# Sequence changes in a minibinder against a polymer-forming cytoskeletal protein

The target was a polymer-forming cytoskeletal protein from Eubacteriales.

Target sequence: MEEEKKQQTEYEEPVQEETAEEEKNHEGVLPIDETGVIAANTKVTGDIVTRGHLMIYGEVEGNVTAAGNITATGRISGDIACSNLKLTGCQLKSNLTVKENILMDADSKVEGRIFCSVLSADGTIKGNIEATSEVQIHSSASITGGIRTKSISVDAGAQLLGSMQVVR

Starting binder sequence: MINIELEFEFPVRMTIITPSGEKYEFIVNNEEELEKFKEALKKHSGEGVSLRFTPEEEGSTNISPKKAKLN

The two are predicted to dock like this:
Amino acid sequence: MEEEKKQQTEYEEPVQEETAEEEKNHEGVLPIDETGVIAANTKVTGDIVTRGHLMIYGEVEGNVTAAGNITATGRISGDIACSNLKLTGCQLKSNLTVKENILMDADSKVEGRIFCSVLSADGTIKGNIEATSEVQIHSSASITGGIRTKSISVDAGAQLLGSMQVVR
Amino acid sequence: MINIELEFEFPVRMTIITPSGEKYEFIVNNEEELEKFKEALKKHSGEGVSLRFTPEEEGSTNISPKKAKLN
């Protein structure tokens, strides 16, 4: 009578690799995995590499590579690679390679090349921009350099100096 | 100040939107039509207009840029 206990507990659920569980292996409903934090009174000299997300409030001199998203409000000098980038009052001397979206507020400044899918810009950019889908230039934006993208919108008040290529 | 050099893979839909919400749409198929758009944009210089540039599907017609106050 005791032998069945082991069987029923183990065998029923090997099929948990079943579709429903695998289909629900979407990370969209999970909490943020691991998030690193660079505090405002902290300066990092050197490269930062993480498989997770980053919140950067301090200063970084070096390249930053995250598999996930980066939110930054400090100052960064060096190249940045990540999935999504959000800049709030952030000063970058950086070449940006972002898989998906860059969102920057009116108080942010980027000096360097930008590669992304969608750029929503409300601050200052000096350098060339390549967005595979769209560039949205809002009223407080000031952009100097070339823009290459499929679709572009420019709100009244924006300042643009340079070139713009709309490609298919 | 908008000082832009434009380079496009035609056709492209170009829209000027005034502060009052009026829209002037141009389906630009070649360089000659691009120059007409640039002239229209100059007529709105200083007016605080918004601009949209999107790809246009092949086979679209120039069905009335609402226009044509610019023309």

All structures and effects on binding reported here were computed, not measured.

## Mutant 1

Changing binder glutamate 9 to proline, in the first strand, was predicted to loosen binding relative to the starting design, which remained the reference. Neither design could be placed reliably on the target, so contacts offered no explanation.

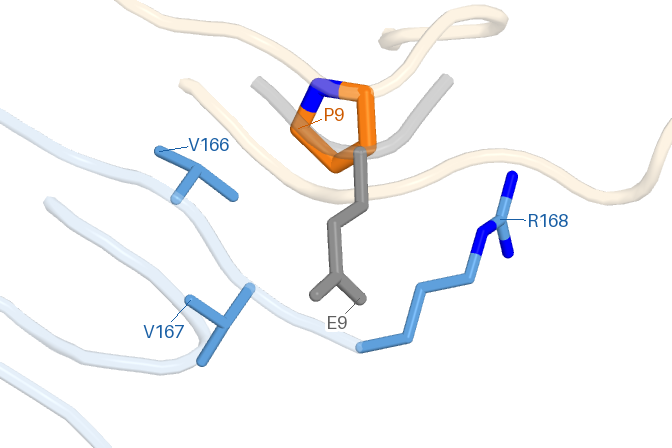
Glutamate 9 to proline near target Val166, Val167 and Arg168, with the old side chain gray, the new one orange and target residues blue. Only one of the repeated predictions is pictured each time, with dashes for its possible hydrogen bonds; the text follows the consensus of the predictions, so the two can differ.

## Mutant 2

Changing binder isoleucine 2 to tryptophan and valine 12 to tryptophan weakened the predicted association, and the reference was kept. The sites lay in the N-terminal loop and second strand, respectively. The binding mode was still uncertain, and neither change could be blamed individually.

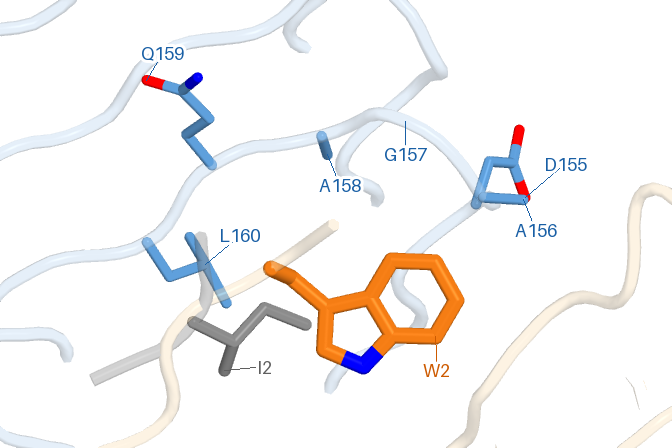
Isoleucine 2 to tryptophan, with target Asp155 through Leu160.

## Mutant 3

Modelled with the target, the isoleucine 2 to leucine mutant appeared to bind more strongly and became the reference. The complex now had a well-defined arrangement, with binder Leu2 resting against target Leu160. Leucine branches farther from the backbone than isoleucine, which may have suited this hydrophobic contact.

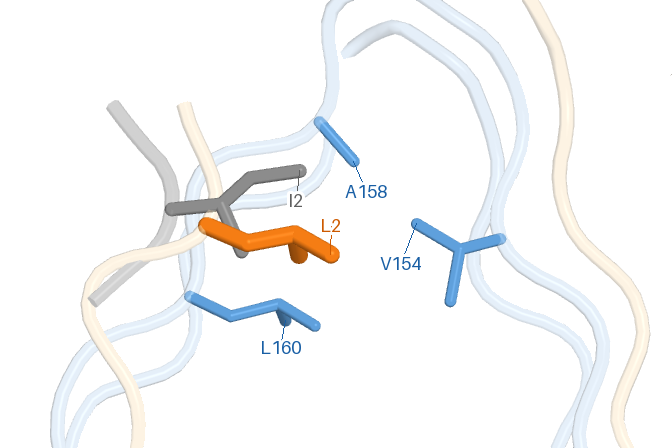
Isoleucine 2 to leucine, with target Val154, Ala158 and Leu160.

## Mutant 4

Within the binder, changing glutamate 7 to valine decreased predicted affinity and was not retained. In the first strand, Glu7 had formed backbone hydrogen bonds with target Met164 and Val166 and lain against Gln165. Although valine generally favors strands, the mutant had no dependable placement, leaving the cause unclear.

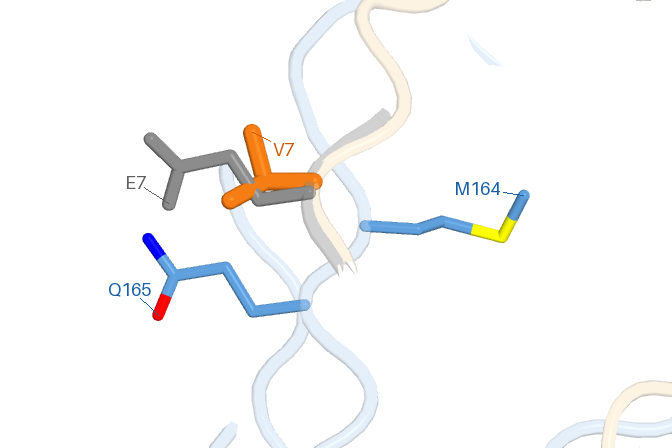
Glutamate 7 to valine, with target Met164 and Gln165.

## Mutant 5

Changing binder phenylalanine 53 to lysine and proline 55 to tyrosine was flagged for a large predicted affinity loss and discarded. In the fourth strand, Phe53 had paired its backbone with target Ile152 and packed against Ile152 and Met164, while Pro55 touched target Lys150. The mutant lacked a clear binding mode. A charge beside those hydrophobic residues was plausibly costly, but the changes were not separated.

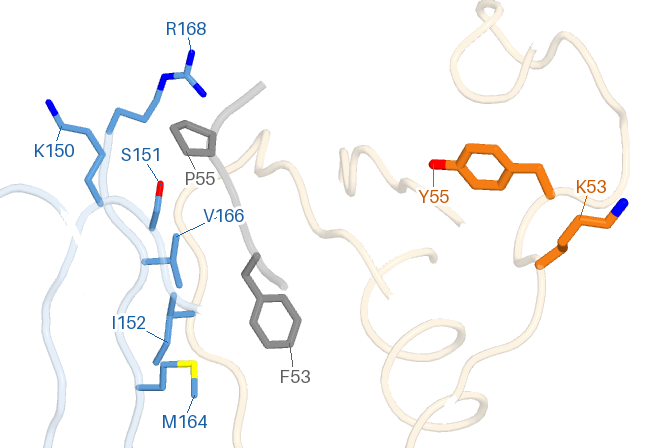
Phenylalanine 53 to lysine and proline 55 to tyrosine, overlaid on the reference pose near target Lys150, Ile152 and Met164.

## Mutant 6

After the change of isoleucine 4 to alanine, the binder was expected to grip the target far more tightly, and this mutant became the reference. In the first strand, Ile4 had contacted target Leu160, Leu161, Gly162 and Met164, whereas Ala4 met Leu160, Gly162 and Ser163. Binder Pro55 also left target Lys150. The small methyl group may have let the binder and target strands settle together more comfortably.

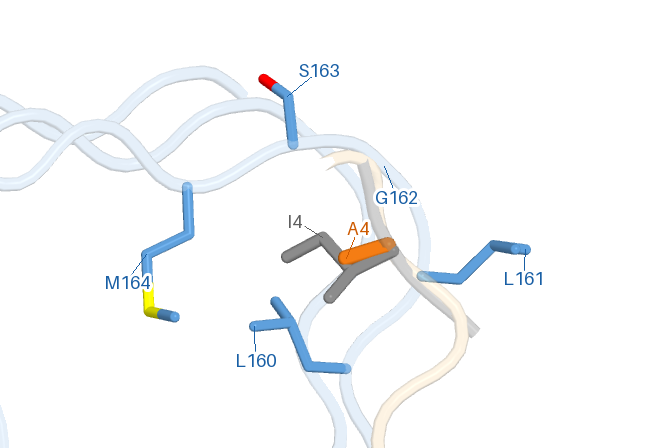
Isoleucine 4 to alanine, with target Leu160 through Met164.

## Mutant 7

Changing binder asparagine 3 to glutamate left the predicted association about the same, and the reference stood. Both residues formed backbone hydrogen bonds with target Leu160 and Gly162. These probably mattered more than what was lost: packing on target Leu161, the contact of binder Ala4 with target Gly162, and a hydrogen bond from binder Glu7 to target Gln165.

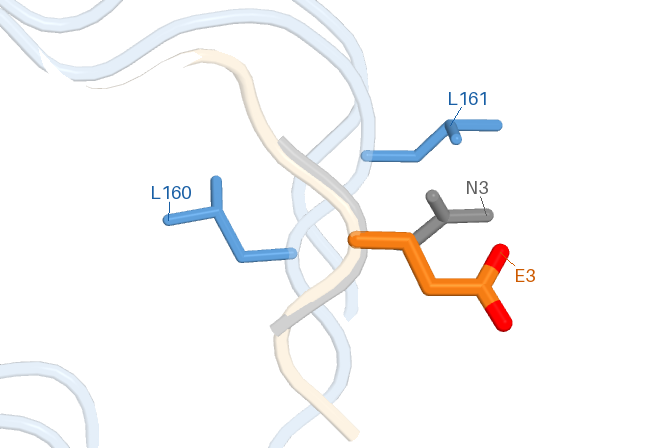
Asparagine 3 to glutamate, with target Leu160 and Leu161.

## Mutant 8

In the modelled complex, the alanine 4 to phenylalanine mutant appeared to bind far more weakly and was dropped. Phe4 touched the whole target stretch from Leu160 to Met164, but binder Met1 lost its backbone hydrogen bond with Leu160. Since alanine outperformed both isoleucine and phenylalanine, bulk here probably hindered the fit despite adding contacts.

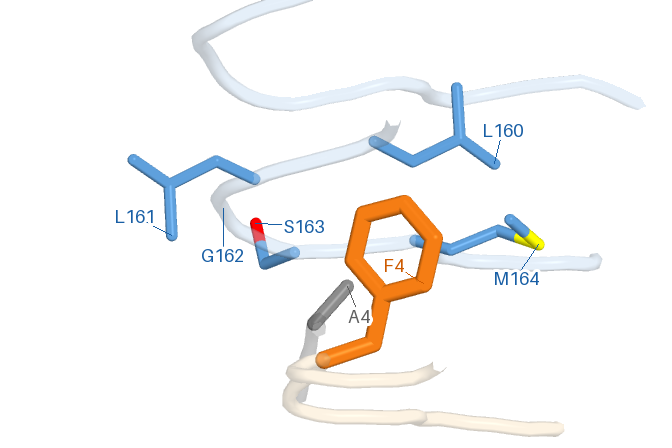
Alanine 4 to phenylalanine, with target Leu160 through Met164.

## Mutant 9

Changing binder leucine 2 to glutamate sharply decreased computed affinity, so leucine stayed. Leu2 had nestled against target Val154 and Leu160, whereas Glu2 only grazed Leu160. Backbone hydrogen bonds disappeared between binder Met1 and target Leu160, and between binder Asn3 and target Leu160 and Gly162. A charge on this hydrophobic patch apparently frayed the pairing. New contacts of binder Met1 and Pro55 with target Met164 and Lys150, respectively, did not compensate.

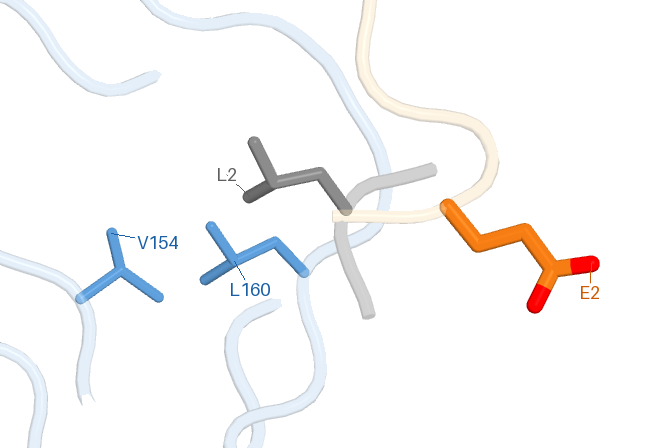
Leucine 2 to glutamate, with target Val154 and Leu160.

## Mutant 10

The prediction for binder glutamate 58 to aspartate signalled an affinity loss, and the change was set aside. Glu58 had reached from a loop to form a salt bridge with target Arg168. Asp58 made no lasting contact, probably because it was one methylene shorter. Binder Ala4 also lost contact with target Leu160 and Gly162.

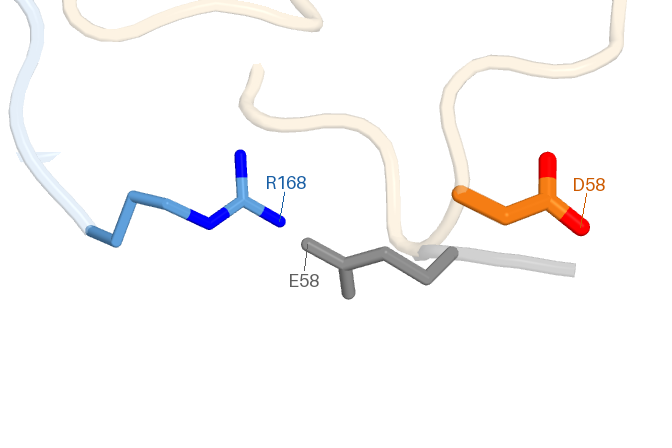
Glutamate 58 to aspartate, with target Arg168.

## Mutant 11

After the changes of leucine 51 to methionine and arginine 52 to lysine, the binder was predicted to grip more loosely, and neither was kept. In the fourth strand, Met51 preserved backbone pairing with target Val154 and added packing there, while Lys52, like arginine, touched target Ser153. Binder Ala4 separated from target Leu160 and Gly162, but the local contacts did not explain the decline.

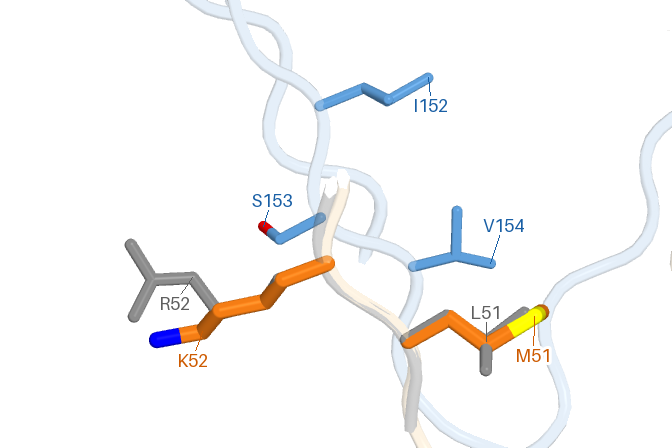
Leucine 51 to methionine and arginine 52 to lysine, with target Ile152, Ser153 and Val154.

## Mutant 12

Changing binder proline 11 to methionine greatly weakened the computed association and was rejected. Pro11 had hydrogen-bonded through its backbone to target Arg168, whereas Met11 had no persistent partner. Binder Phe10 gained contacts with target Val166 through Arg168, while binder Ala4 lost its packing on the target. Proline's rigidity may have held this loop and the adjoining strand in position.

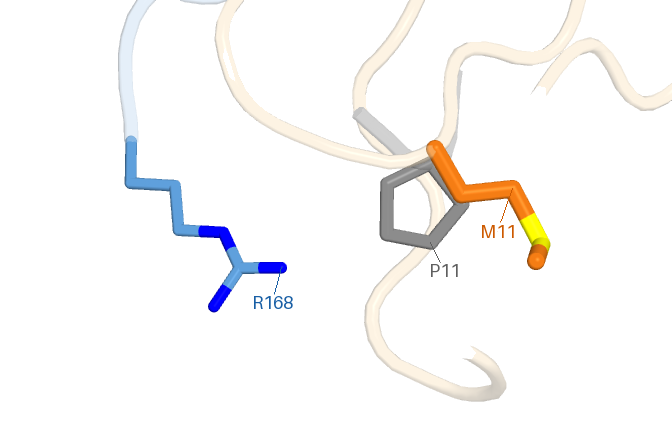
Proline 11 to methionine, with target Arg168.

## Mutant 13

The mutant combining leucine 6 to methionine and glutamate 7 to serine was modelled as a stronger binder and became the reference. Met6, like leucine, packed against target Met164. Ser7 kept the backbone hydrogen bonds with target Met164 and Val166 but gave up glutamate's hydrogen bond and packing with Gln165. Methionine's flexibility or serine's small size may have helped, though neither change was tested alone.

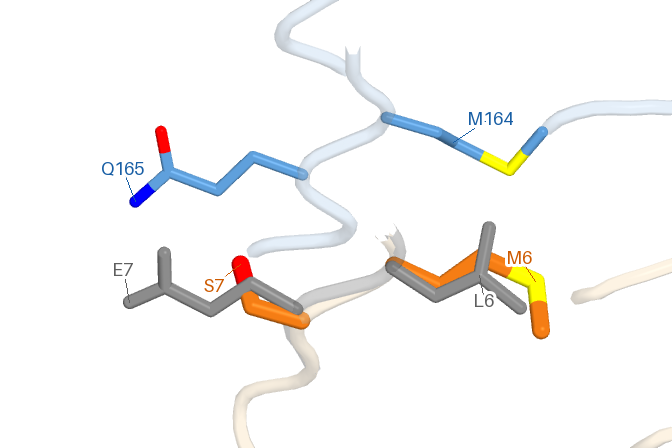
Leucine 6 to methionine and glutamate 7 to serine, with target Met164 and Gln165.

## Mutant 14

Within the binder, changing serine 50 to methionine and phenylalanine 53 to leucine greatly decreased predicted affinity, and both were discarded. Ser50 had touched target Asp155 and hydrogen-bonded to the Ala156 backbone. Phe53 had hydrogen-bonded through its backbone to target Ser151 and Ile152 and packed against Ile152 and Met164. The mutant could not be positioned reliably, possibly through loss of the hydroxyl, the aromatic ring or both.

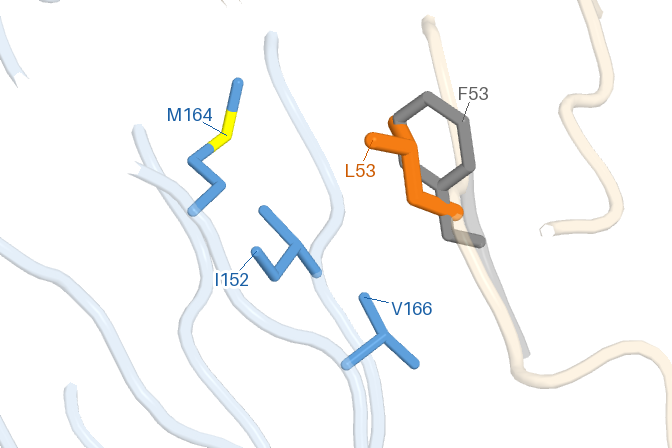
Phenylalanine 53 to leucine, with target Ile152, Met164 and Val166.

## Mutant 15

Changing binder glutamate 5 to lysine and phenylalanine 8 to methionine was flagged for a predicted affinity loss, leaving the reference in place. Lys5 retained backbone pairing with target Gly162 and Met164, Met8 still touched target Val166, and binder Ser7 gained contact with target Gln165. Either the charge reversal or the missing ring could have been responsible.

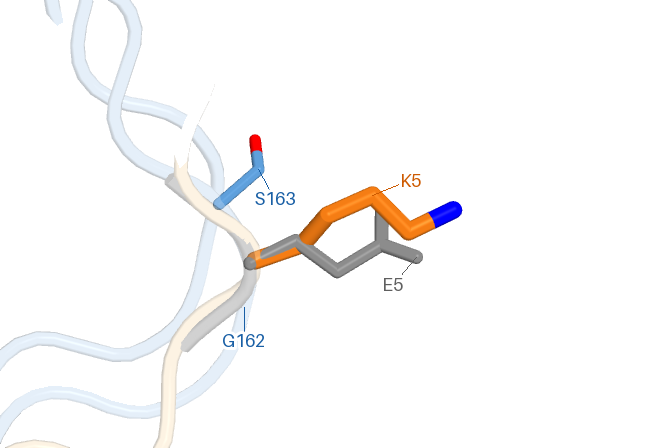
Glutamate 5 to lysine, with target Gly162 and Ser163.

## Mutant 16

After the change of glutamate 5 to aspartate, the binder was expected to grip about as tightly as the reference, which was retained. Asp5 preserved the negative charge and the backbone hydrogen bonds with target Gly162 and Met164, suggesting that side-chain length mattered little here.

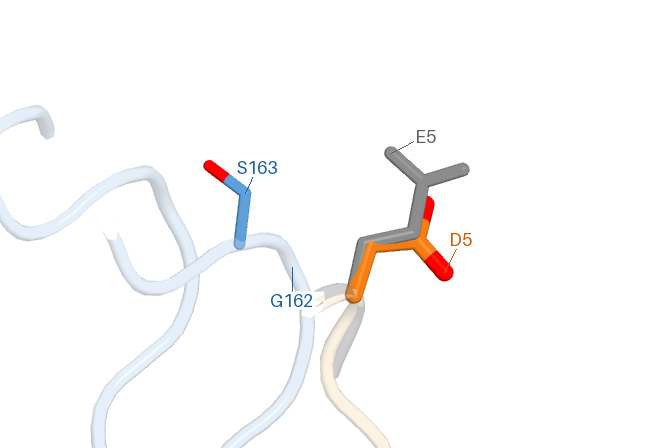
Glutamate 5 to aspartate, with target Gly162 and Ser163.

## Mutant 17

Changing binder phenylalanine 8 to isoleucine weakened the predicted association and was not adopted. Both residues contacted target Val166, and binder Ser7 again picked up target Gln165. Consistent with mutant 15, a flat aromatic ring may have covered Val166 better than an aliphatic chain.

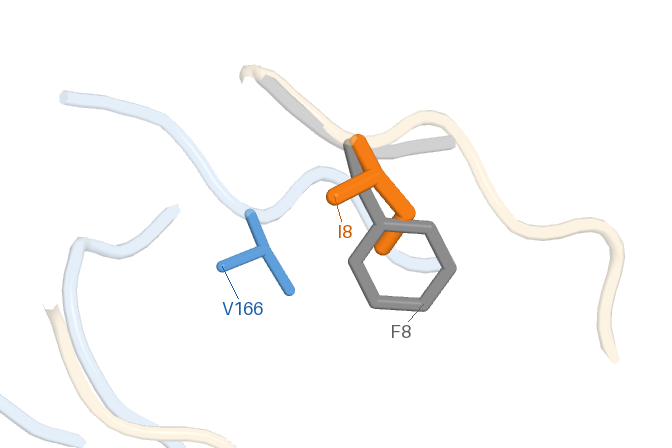
Phenylalanine 8 to isoleucine, with target Val166.

## Mutant 18

Modelled with the target, the proline 65 to glycine mutant seemed no different as a binder and was not carried forward. Neither residue engaged the target consistently, which probably explained why a more flexible loop was tolerated.

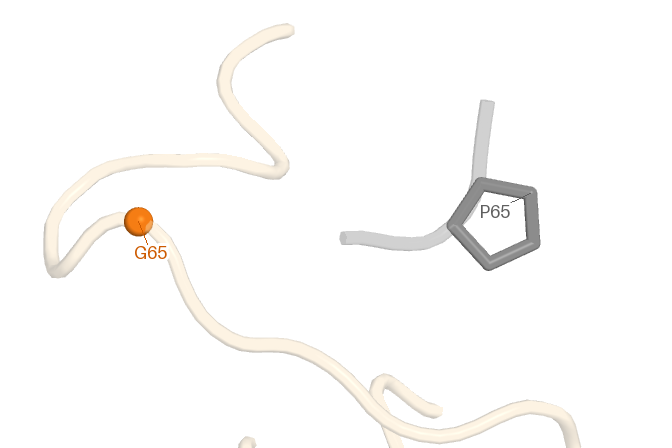
Proline 65 to glycine, with the reference overlaid on the mutant pose and no target residue near enough to draw.

## Mutant 19

Within the binder, changing glutamate 5 to aspartate and threonine 61 to glutamate left predicted affinity essentially unaltered, and the reference stood. Asp5 again paired with target Gly162 and Met164, while binder loop position 61 had no stable target contact before or after.

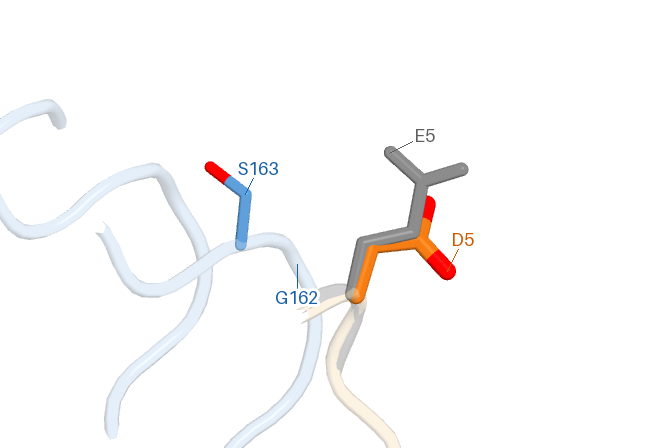
Glutamate 5 to aspartate in the double mutant, with target Gly162 and Ser163.

## Final design and target preferences

The best design was mutant 13, predicted to bind far better than the start and with a confidently modelled interface. It carried isoleucine 2 to leucine, isoleucine 4 to alanine, leucine 6 to methionine and glutamate 7 to serine.

Final binder sequence: MLNAEMSFEFPVRMTIITPSGEKYEFIVNNEEELEKFKEALKKHSGEGVSLRFTPEEEGSTNISPKKAKLN

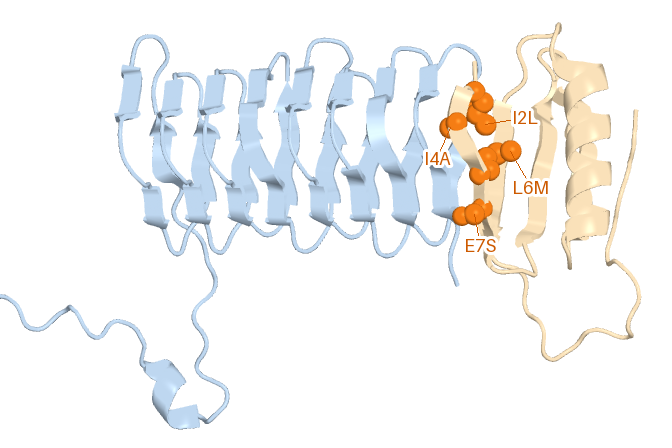
The final complex, with the target pale blue, the binder pale orange and side chains that differ from the start as orange spheres.

The predictions favored a binder that paired backbone to backbone with two target strands. Binder residues 1, 3, 5, 7 and 9 ran along target Leu160 to Val166, while binder Leu51 and Phe53 paired with target Val154 and Ile152.

On that framework, they favored leucine at binder position 2 against target Leu160, a small residue at 4, methionine at 6 together with serine at 7, and an aromatic ring at 8 against target Val166. Target Arg168 was best served by binder Pro11 and the reach of Glu58. Retaining binder Phe53 over target Ile152 and Met164 also appeared favorable, although it was replaced only in double mutants.

The tested acidic replacements at binder positions 3, 5 and 61, and glycine at 65, were tolerated. The predictions argued against bulk at 4, negative charge at 2, valine at 7, loss of the ring at 8, methionine at 11 and a shorter acid at 58.